Target, a glutathione peroxidase from rosids: MGASESVPQKSIHEFTVKDYKNQDVDLSMYKGKALLVVNVASKCGLTDSNYTQLTDIYNKYKDQGLEILAFPCNQFLSQEPGTSQDAQEFACTRYKAEYPIFQKVHVNGPKTEPVYKFLKTNKSGFLGNRIKWNFTKFLVDKDGHVLARYGPSTTPLAIEADIKKALGVDM

Starting binder: QRRRSRRARREERRAAIILARELINYLRRRLRRRLGGNGDDDEEEEEDEDEDEEEFKQIADALEILLEIAIKLARQ

Here is the predicted structure of the unmutated complex.
């Protein structure tokens, strides 16, 4: 009988975010999936390679439990200037992104989205916690714990081996 | 040592170069804005000190990424 509740562990599943239509999404819906969480932008020099490779990786592993959670962010050189809907349309139509594109967020500063405060405190980057540019990636395991963080110059293709390990399909 | 595929190495090198160029352009824009005084000024909203502190942190972030890229390229 489950009258006792477990104390929540620190996990991404404790957070609720907004999708691109401003509707709540409780991240506990992703229990059991490995997650690649990425802050994205449509007008960055890294946009084409990142979105192309994110879509390729998603299509290869989605049926084995990978999800990609993309959060548009305009904090780096104003390279995501449009609305959340514009960002979703861009990703879907130009790169066939069938993974979720959420509402635009801040990842640094006083308005930082709570899920990003969680991610940053769980894995530091090079020389500190701040998100330093577009296309910073975090890998999260099936229980919602952060496994790793990757800087902007690490491509999604370079993360594939770690994704396979998080999914339990390691080579 | 561990071997990455040739494609993965090439794509990472290309991404690093693109990122470095964007960061250098960002730093140049900040410098021009401060030295030239063009731009207008913004008298706009955020007149509090948090914006200046955030700008300093962003400049440091750009420099830290450039250092990280340099270290990665030196190891190849």
């Amino acid at each position: 009988m489950g009258a006792s509740e477990s104390v929540p562990q620190k996990s991404i599943h404790e957070f609720t975010v907004k999708d691109y239509k401003n509707q709540d999404v409780d991240l506990s819906m992703y229990k059991g999936k490995a997650l690649l969480v990425v802050n994205v932008a449509s007008k960055c020099g890294l946009t084409d390679s990142n979105y192309t490779q994110l879509t390729d990786i998603y299509n290869k592993y989605k049926d084995q439990g990978l999800e990609i959670l993309a959060f548009p962010c305009n904090q780096f050189l104003s390279q995501e200037p449009g609305t959340s809907q514009d960002a979703q349309e861009f990703a879907c139509t130009r790169y066939k992104a069938e993974y979720p594109i959420f509402q635009k967020v801040h990842v640094n500063g006083p308005k930082t989205e709570p899920v990003y405060k969680f991610l940053k405190t769980n894995k530091s980057g090079f020389l500190g916690n701040r998100i330093k540019w577009n296309f910073t990636k975090f890998l999260v395991d099936k229980d919602g714990h952060v496994l790793a963080r990757y800087g902007p110059s690490t491509t999604p293709l370079a993360i594939e081996a770690d994704i396979k390990k998080a999914l339990g399909v390691d080579m | 040592q561990r071997r990455r595929s040739r494609r993965a190495r090439r794509e990472e090198r290309r991404a690093a170069i693109i990122l470095a160029r964007e960061l250098i352009n960002y730093l140049r824009r900040r410098l021009r804005r401060r030295l030239g005084g063009n731009g207008d000024d913004d008298e706009e909203e955020e007149e509090d000190e948090d914006e200046d502190e955030e700008e300093f942190k962003q400049i440091a972030d750009a420099l830290e990424i450039l250092l990280e890229i340099a270290i990665k390229l030196a190891r190849q």

The site is mostly loops, including the target's K43 to G45, N74 to Q79, F126, L127, R130, K132, W133, P152, S153 and T155, along with helical L46 and S49. The binder meets it with two helices joined by a loop. All structures and changes in binding here are computed by a model, not measured. Substitutions are always in the binder, and each design is built on and compared with the current lead, initially the starting binder.

Q: What does R4N/Y26R/K72M do? Binder R4, in a loop, has no stable contact, Y26 in the first helix lies against target L77 and W133, and K72 in the second hydrogen-bonds to target S153.

A: Predicted affinity falls sharply. N4 only grazes target L157, R26 keeps the tyrosine's partners, and M72 loses the hydrogen bond. A charged arginine may suit the greasy leucine and tryptophan less well than a ring does, though the substitutions cannot be judged separately.

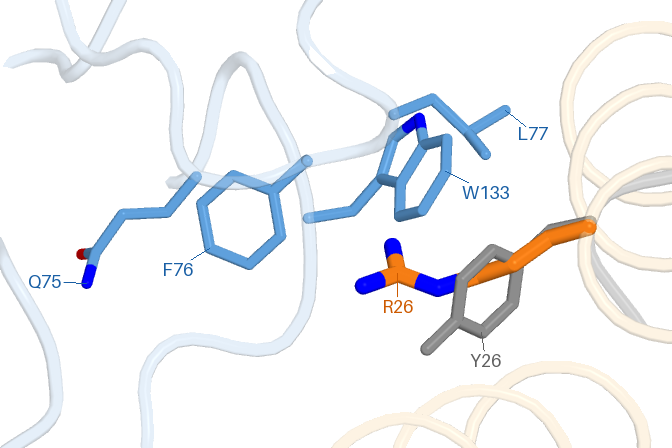
Y26R near target Q75, F76, L77 and W133, with the old side chain gray, the new one orange and target residues blue. Here and below, any dashes link polar atoms that lie close in one sampled model; the discussion ignores those that don't recur across predictions.

Q: How does A15Y/E64P fare? A15, in the first helix, just brushes target L46, S153 and T155. E64, in the second, touches target L127 and forms a salt bridge with K132.

A: It ranks far worse, and the model cannot place the binder with confidence. Proline lacks the backbone hydrogen a helix needs, and tyrosine may be too large for the alanine's space. Either could be responsible.

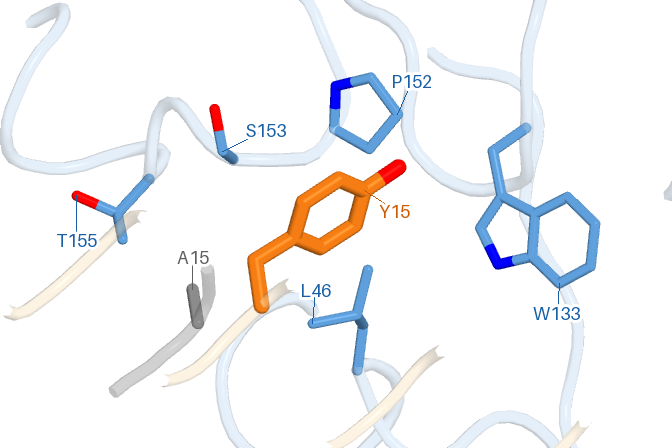
A15Y beside target L46, W133, P152, S153 and T155.

Q: What about R29Y/L67K, where R29 rests on target L77 and L67 on target F126?

A: The ranking hardly moves, and the lead stays. Neither new side chain holds a contact, and binder E64 and E68 lose their packing on target L127 and F126, while binder A15 settles against target S153. The lost contacts may be minor, or the gain may offset them.

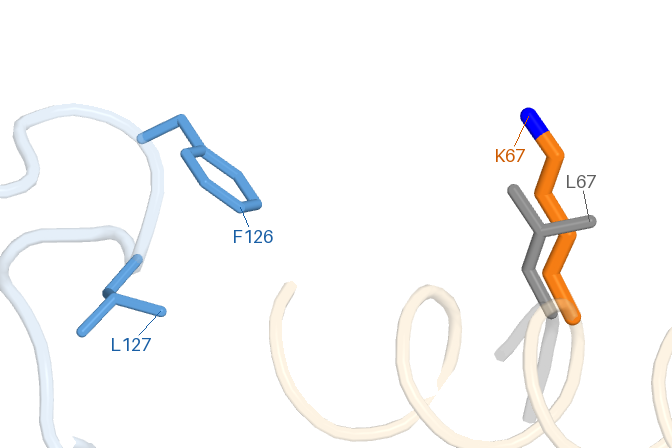
L67K with target F126 and L127.

Q: And L19S/L23P/R29E? All lie in the first helix: L19 nestles among target L46, W133, P152 and S153, L23 touches W133, and R29 touches L77.

A: This design is far inferior by the score. No reliable binding arrangement emerges. Serine gives up most of a well-surrounded hydrophobic side chain, and proline probably distorts the helix beside it.

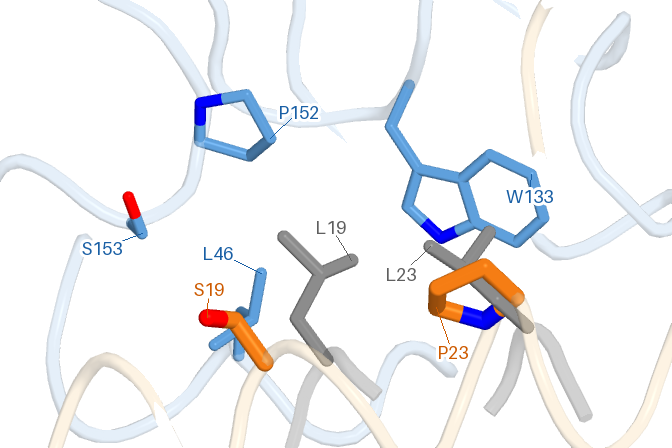
L19S and L23P with target L46, W133, P152 and S153.

Q: What comes of Y26F/I69L? Y26 lies against target L77 and W133, while I69, in the second helix, has no lasting contact.

A: Predicted affinity rises, and this becomes the current lead. F26 keeps the same partners, L69 grazes target S153, and binder A15 now packs against that serine. A ring without a hydroxyl may fit the nonpolar patch better, and leucine generally favors a helix more than isoleucine does. Either might explain the gain.

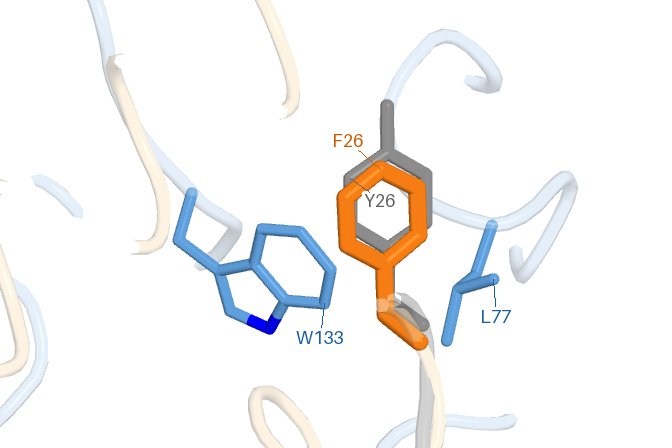
Y26F next to target L77 and W133.

Q: How does E22D/E64D/E68N compare? E22, in the first helix, touches target C44 and hydrogen-bonds to W133 and the backbone of G45. E64 touches target L127 and pairs with K132, and E68 lies on target F126.

A: It ranks worse. D22 keeps only the G45 bond, D64 only the salt bridge, and N68 loses contact. Binder L67 and I71 also leave target F126. Each new side chain is a carbon shorter, which suggests that reach matters as well as charge.

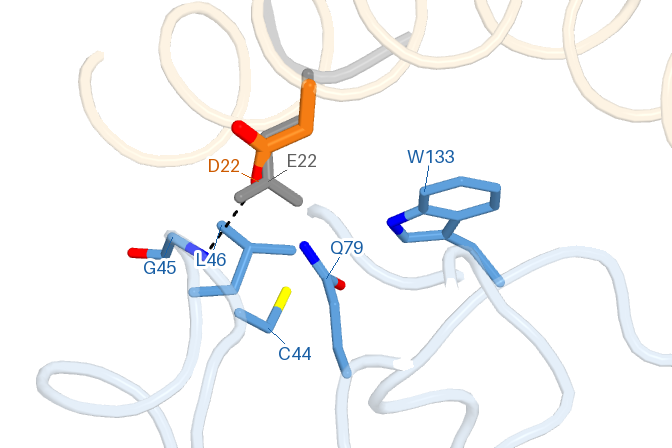
E22D among target C44, G45, L46, Q79 and W133.

Q: What happens with E22P/L23I? E22 contacts target C44, G45 and W133, and its neighbor L23 also meets W133.

A: Predicted affinity falls steeply, and the binder's placement becomes uncertain. Proline cannot make the glutamate's side-chain hydrogen bonds and is likely to kink the helix. It is the stronger suspect, although L23I is not tested alone.

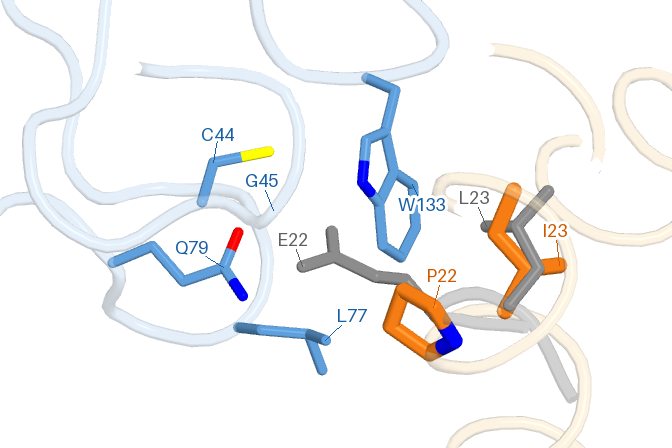
E22P and L23I with target C44, G45, L77, Q79 and W133.

Q: What is the effect of F26Y/E68K, with F26 sitting against target L77 and W133, and E68 against target F126?

A: The design is inferior by the score. Both new residues keep those partners, but binder L67 and I71 come away from target F126. The result fits a preference for phenylalanine at binder position 26, yet the new lysine could also be unwelcome in a region containing the positive target K132.

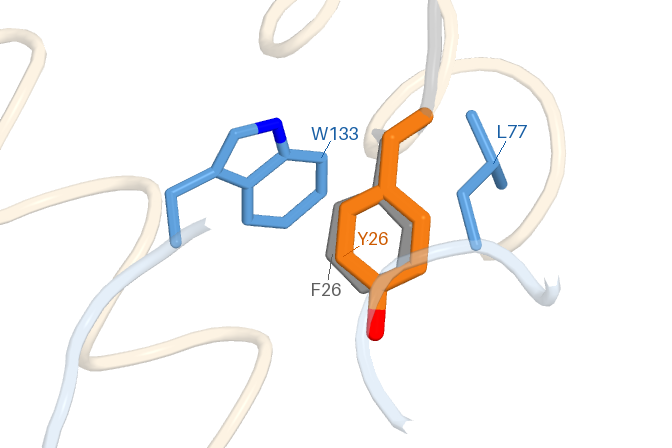
F26Y next to target L77 and W133.

Q: Where does L19V/K57E/E64A land? L19 touches target L46, W133, P152 and S153. K57, in the second helix, sits against the like-charged target R130, and E64 meets target L127 and K132.

A: It ranks much worse. E57 does turn a repulsion into a salt bridge with target R130, but the shorter V19 no longer reaches target W133, and A64 keeps its packing without the salt bridge to K132. Binder E22 also loses target C44. These losses apparently outweigh the new charge pair.

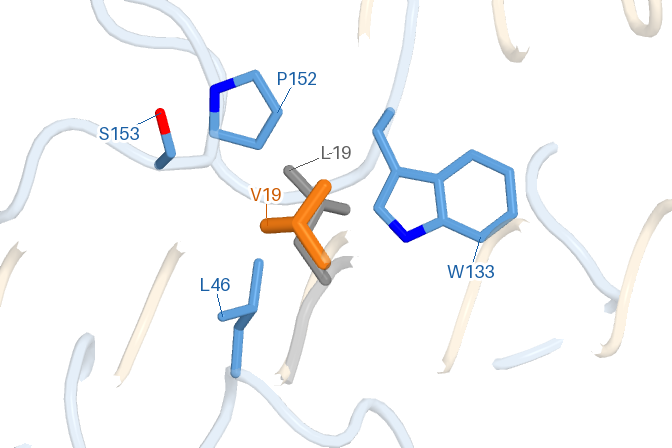
L19V with target L46, W133, P152 and S153.

Q: What follows from R7A/R21P/I71L? In the first helix, R7 leans on target L157 and R21 has no regular partner. I71, in the second, touches target F126.

A: A large fall in predicted affinity follows. None of the new residues holds a contact, binder L67 leaves target F126, and binder L19 leaves target S153, although binder K72 bonds to it. Proline may disturb the helix even without touching the target, and the lost packing probably adds to the cost.

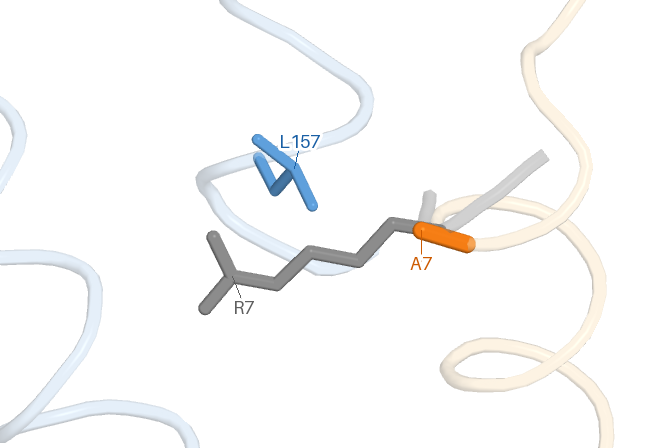
R7A near target L157.

Q: How about R7M/E68I/K72T? R7 rests on target L157 and E68 on F126, while K72 skims S153 and T154.

A: By the score, it is inferior. I68 stays on target F126, but M7 and T72 make no steady contact. Binder A8, L19 and L67 lose their packing on target L157, S153 and F126, respectively. Binder E64 gains a hydrogen bond to the target's L127 backbone, which seems too little to compensate.

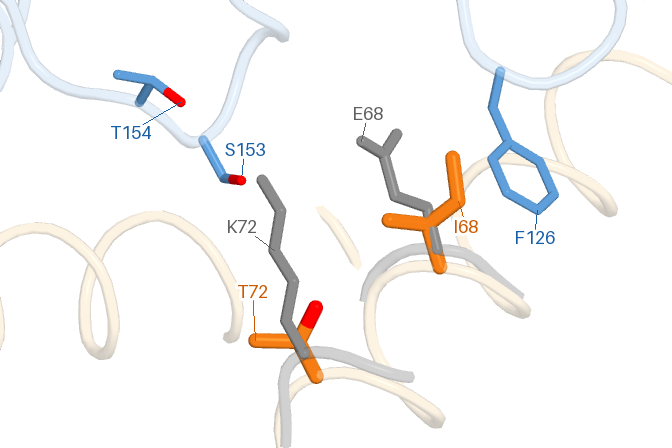
E68I and K72T with target F126, S153 and T154.

Q: What does A15V/I65Y/K72L bring? A15 touches target S153, I65 in the second helix lies on target K132, and K72 skims target S153 and T154.

A: It is superior by the score and becomes the current lead, with all three substitutions carried forward. V15 adds target L46, Y65 spreads across K132, W133 and P152, and L72 reaches F126. The binder shifts: its E11 meets target S153 and T155, and its Q58 bonds to the target's L77 backbone, while its I18 and L19 release target L46. Fuller coverage of nonpolar surface is a plausible reason, but no single substitution can be credited.

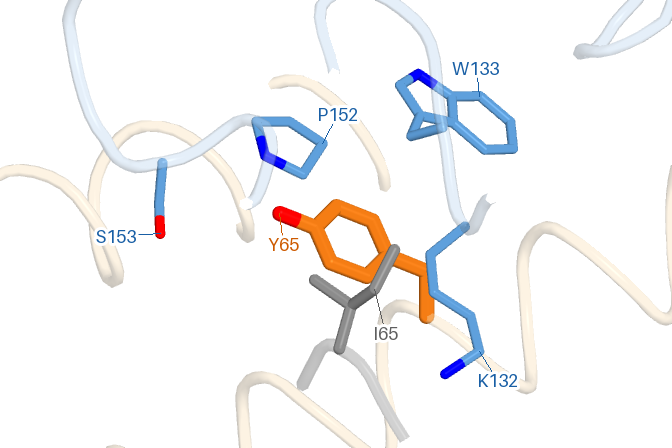
I65Y with target K132, W133, P152 and S153.

Q: What is the result of D42E/E51Q? Neither D42, in the binder's connecting loop, nor E51, in its second helix, has a stable contact.

A: Predicted affinity is essentially unchanged, and the lead is kept. Both positions stay off the target, which probably explains why these mild changes matter so little. Binder E64 gains a salt bridge with target R130, without clear benefit.

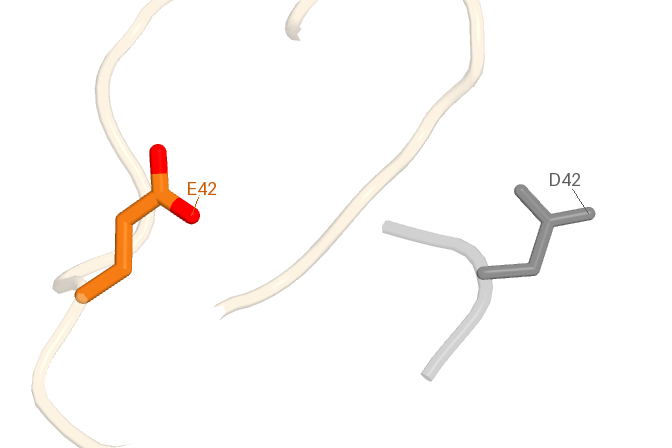
D42E, with the old binder overlaid on the new pose and no target residue near enough to draw.

Q: And R29K/E46P? In the current lead, neither R29 in the first helix nor the binder's loop residue E46 keeps hold of the target.

A: It ranks about level, so neither substitution is carried forward. The new residues make no steady contact either. Lysine preserves the charge, and a loop can presumably absorb a proline more easily than a helix can.

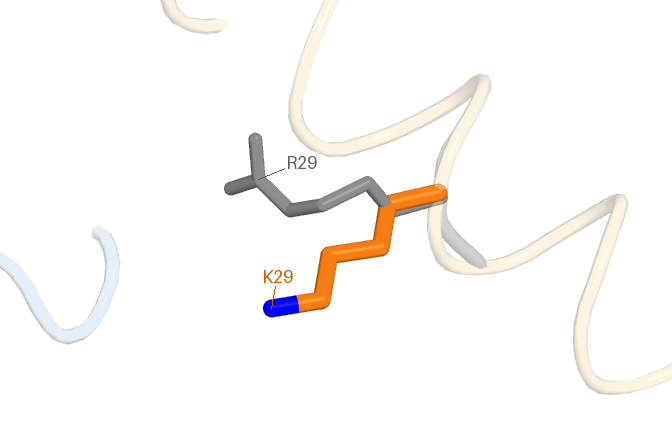
R29K, with no target residue near enough to draw.

Q: How does E22Y/L69I turn out? E22 now hydrogen-bonds to target Q79 and the G45 backbone, and L69 grazes target S153.

A: The design ranks far worse. Y22 keeps both bonds and adds packing on target L77 and Q79, while I69 still grazes S153. However, the binder moves, its F26 loses target L77, and its Q58 loses its bonds to target S78, even as its D61 and E64 engage target K132. The bulky ring may displace useful contacts, though the return to isoleucine could contribute.

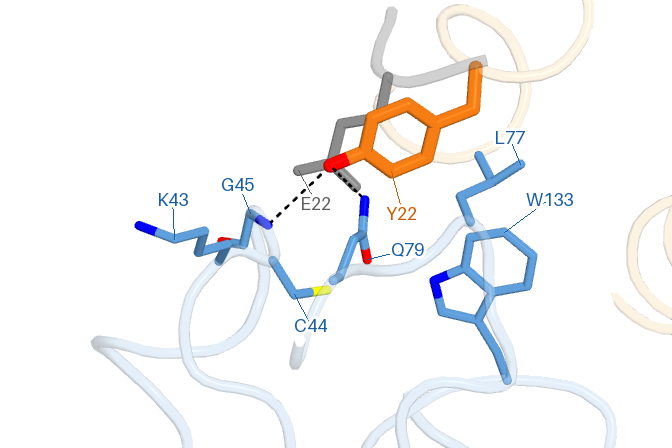
E22Y among target K43, C44, G45, L77, Q79 and W133.

The best design overall carries A15V/Y26F/I65Y/I69L/K72L. It ranks better than the start, and its interface is predicted with confidence.

Final binder: QRRRSRRARREERRVAIILARELINFLRRRLRRRLGGNGDDDEEEEEDEDEDEEEFKQIADALEYLLELAILLARQ

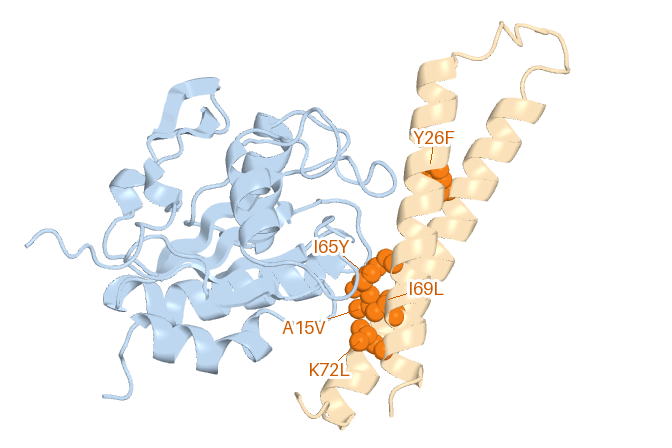
The final complex, with the target pale blue, the binder pale orange and side chains that differ from the start as orange spheres.

On the binder's first helix, the predictions favor a modest hydrophobic residue, valine, at 15 against target L46 and S153, leucine at 19 to reach target W133, and phenylalanine at 26 on target L77. Position 22 appears to suit glutamate, which bonds to target G45 and Q79. On the second helix, they favor tyrosine at 65 across target K132, W133 and P152, and hydrophobic residues at 71 and 72 on target F126. Polar partners complete the modelled interface: binder R14 with target S49, Q58 with target L77 and S78, and the acidic D61 and E68 with target R130 and K132.

The predictions disfavor proline within either helix, smaller residues at binder position 19, shortened glutamates at the interface, arginine at 26 and tyrosine at 15 or 22. Every design combines substitutions, so each of these preferences is an inference.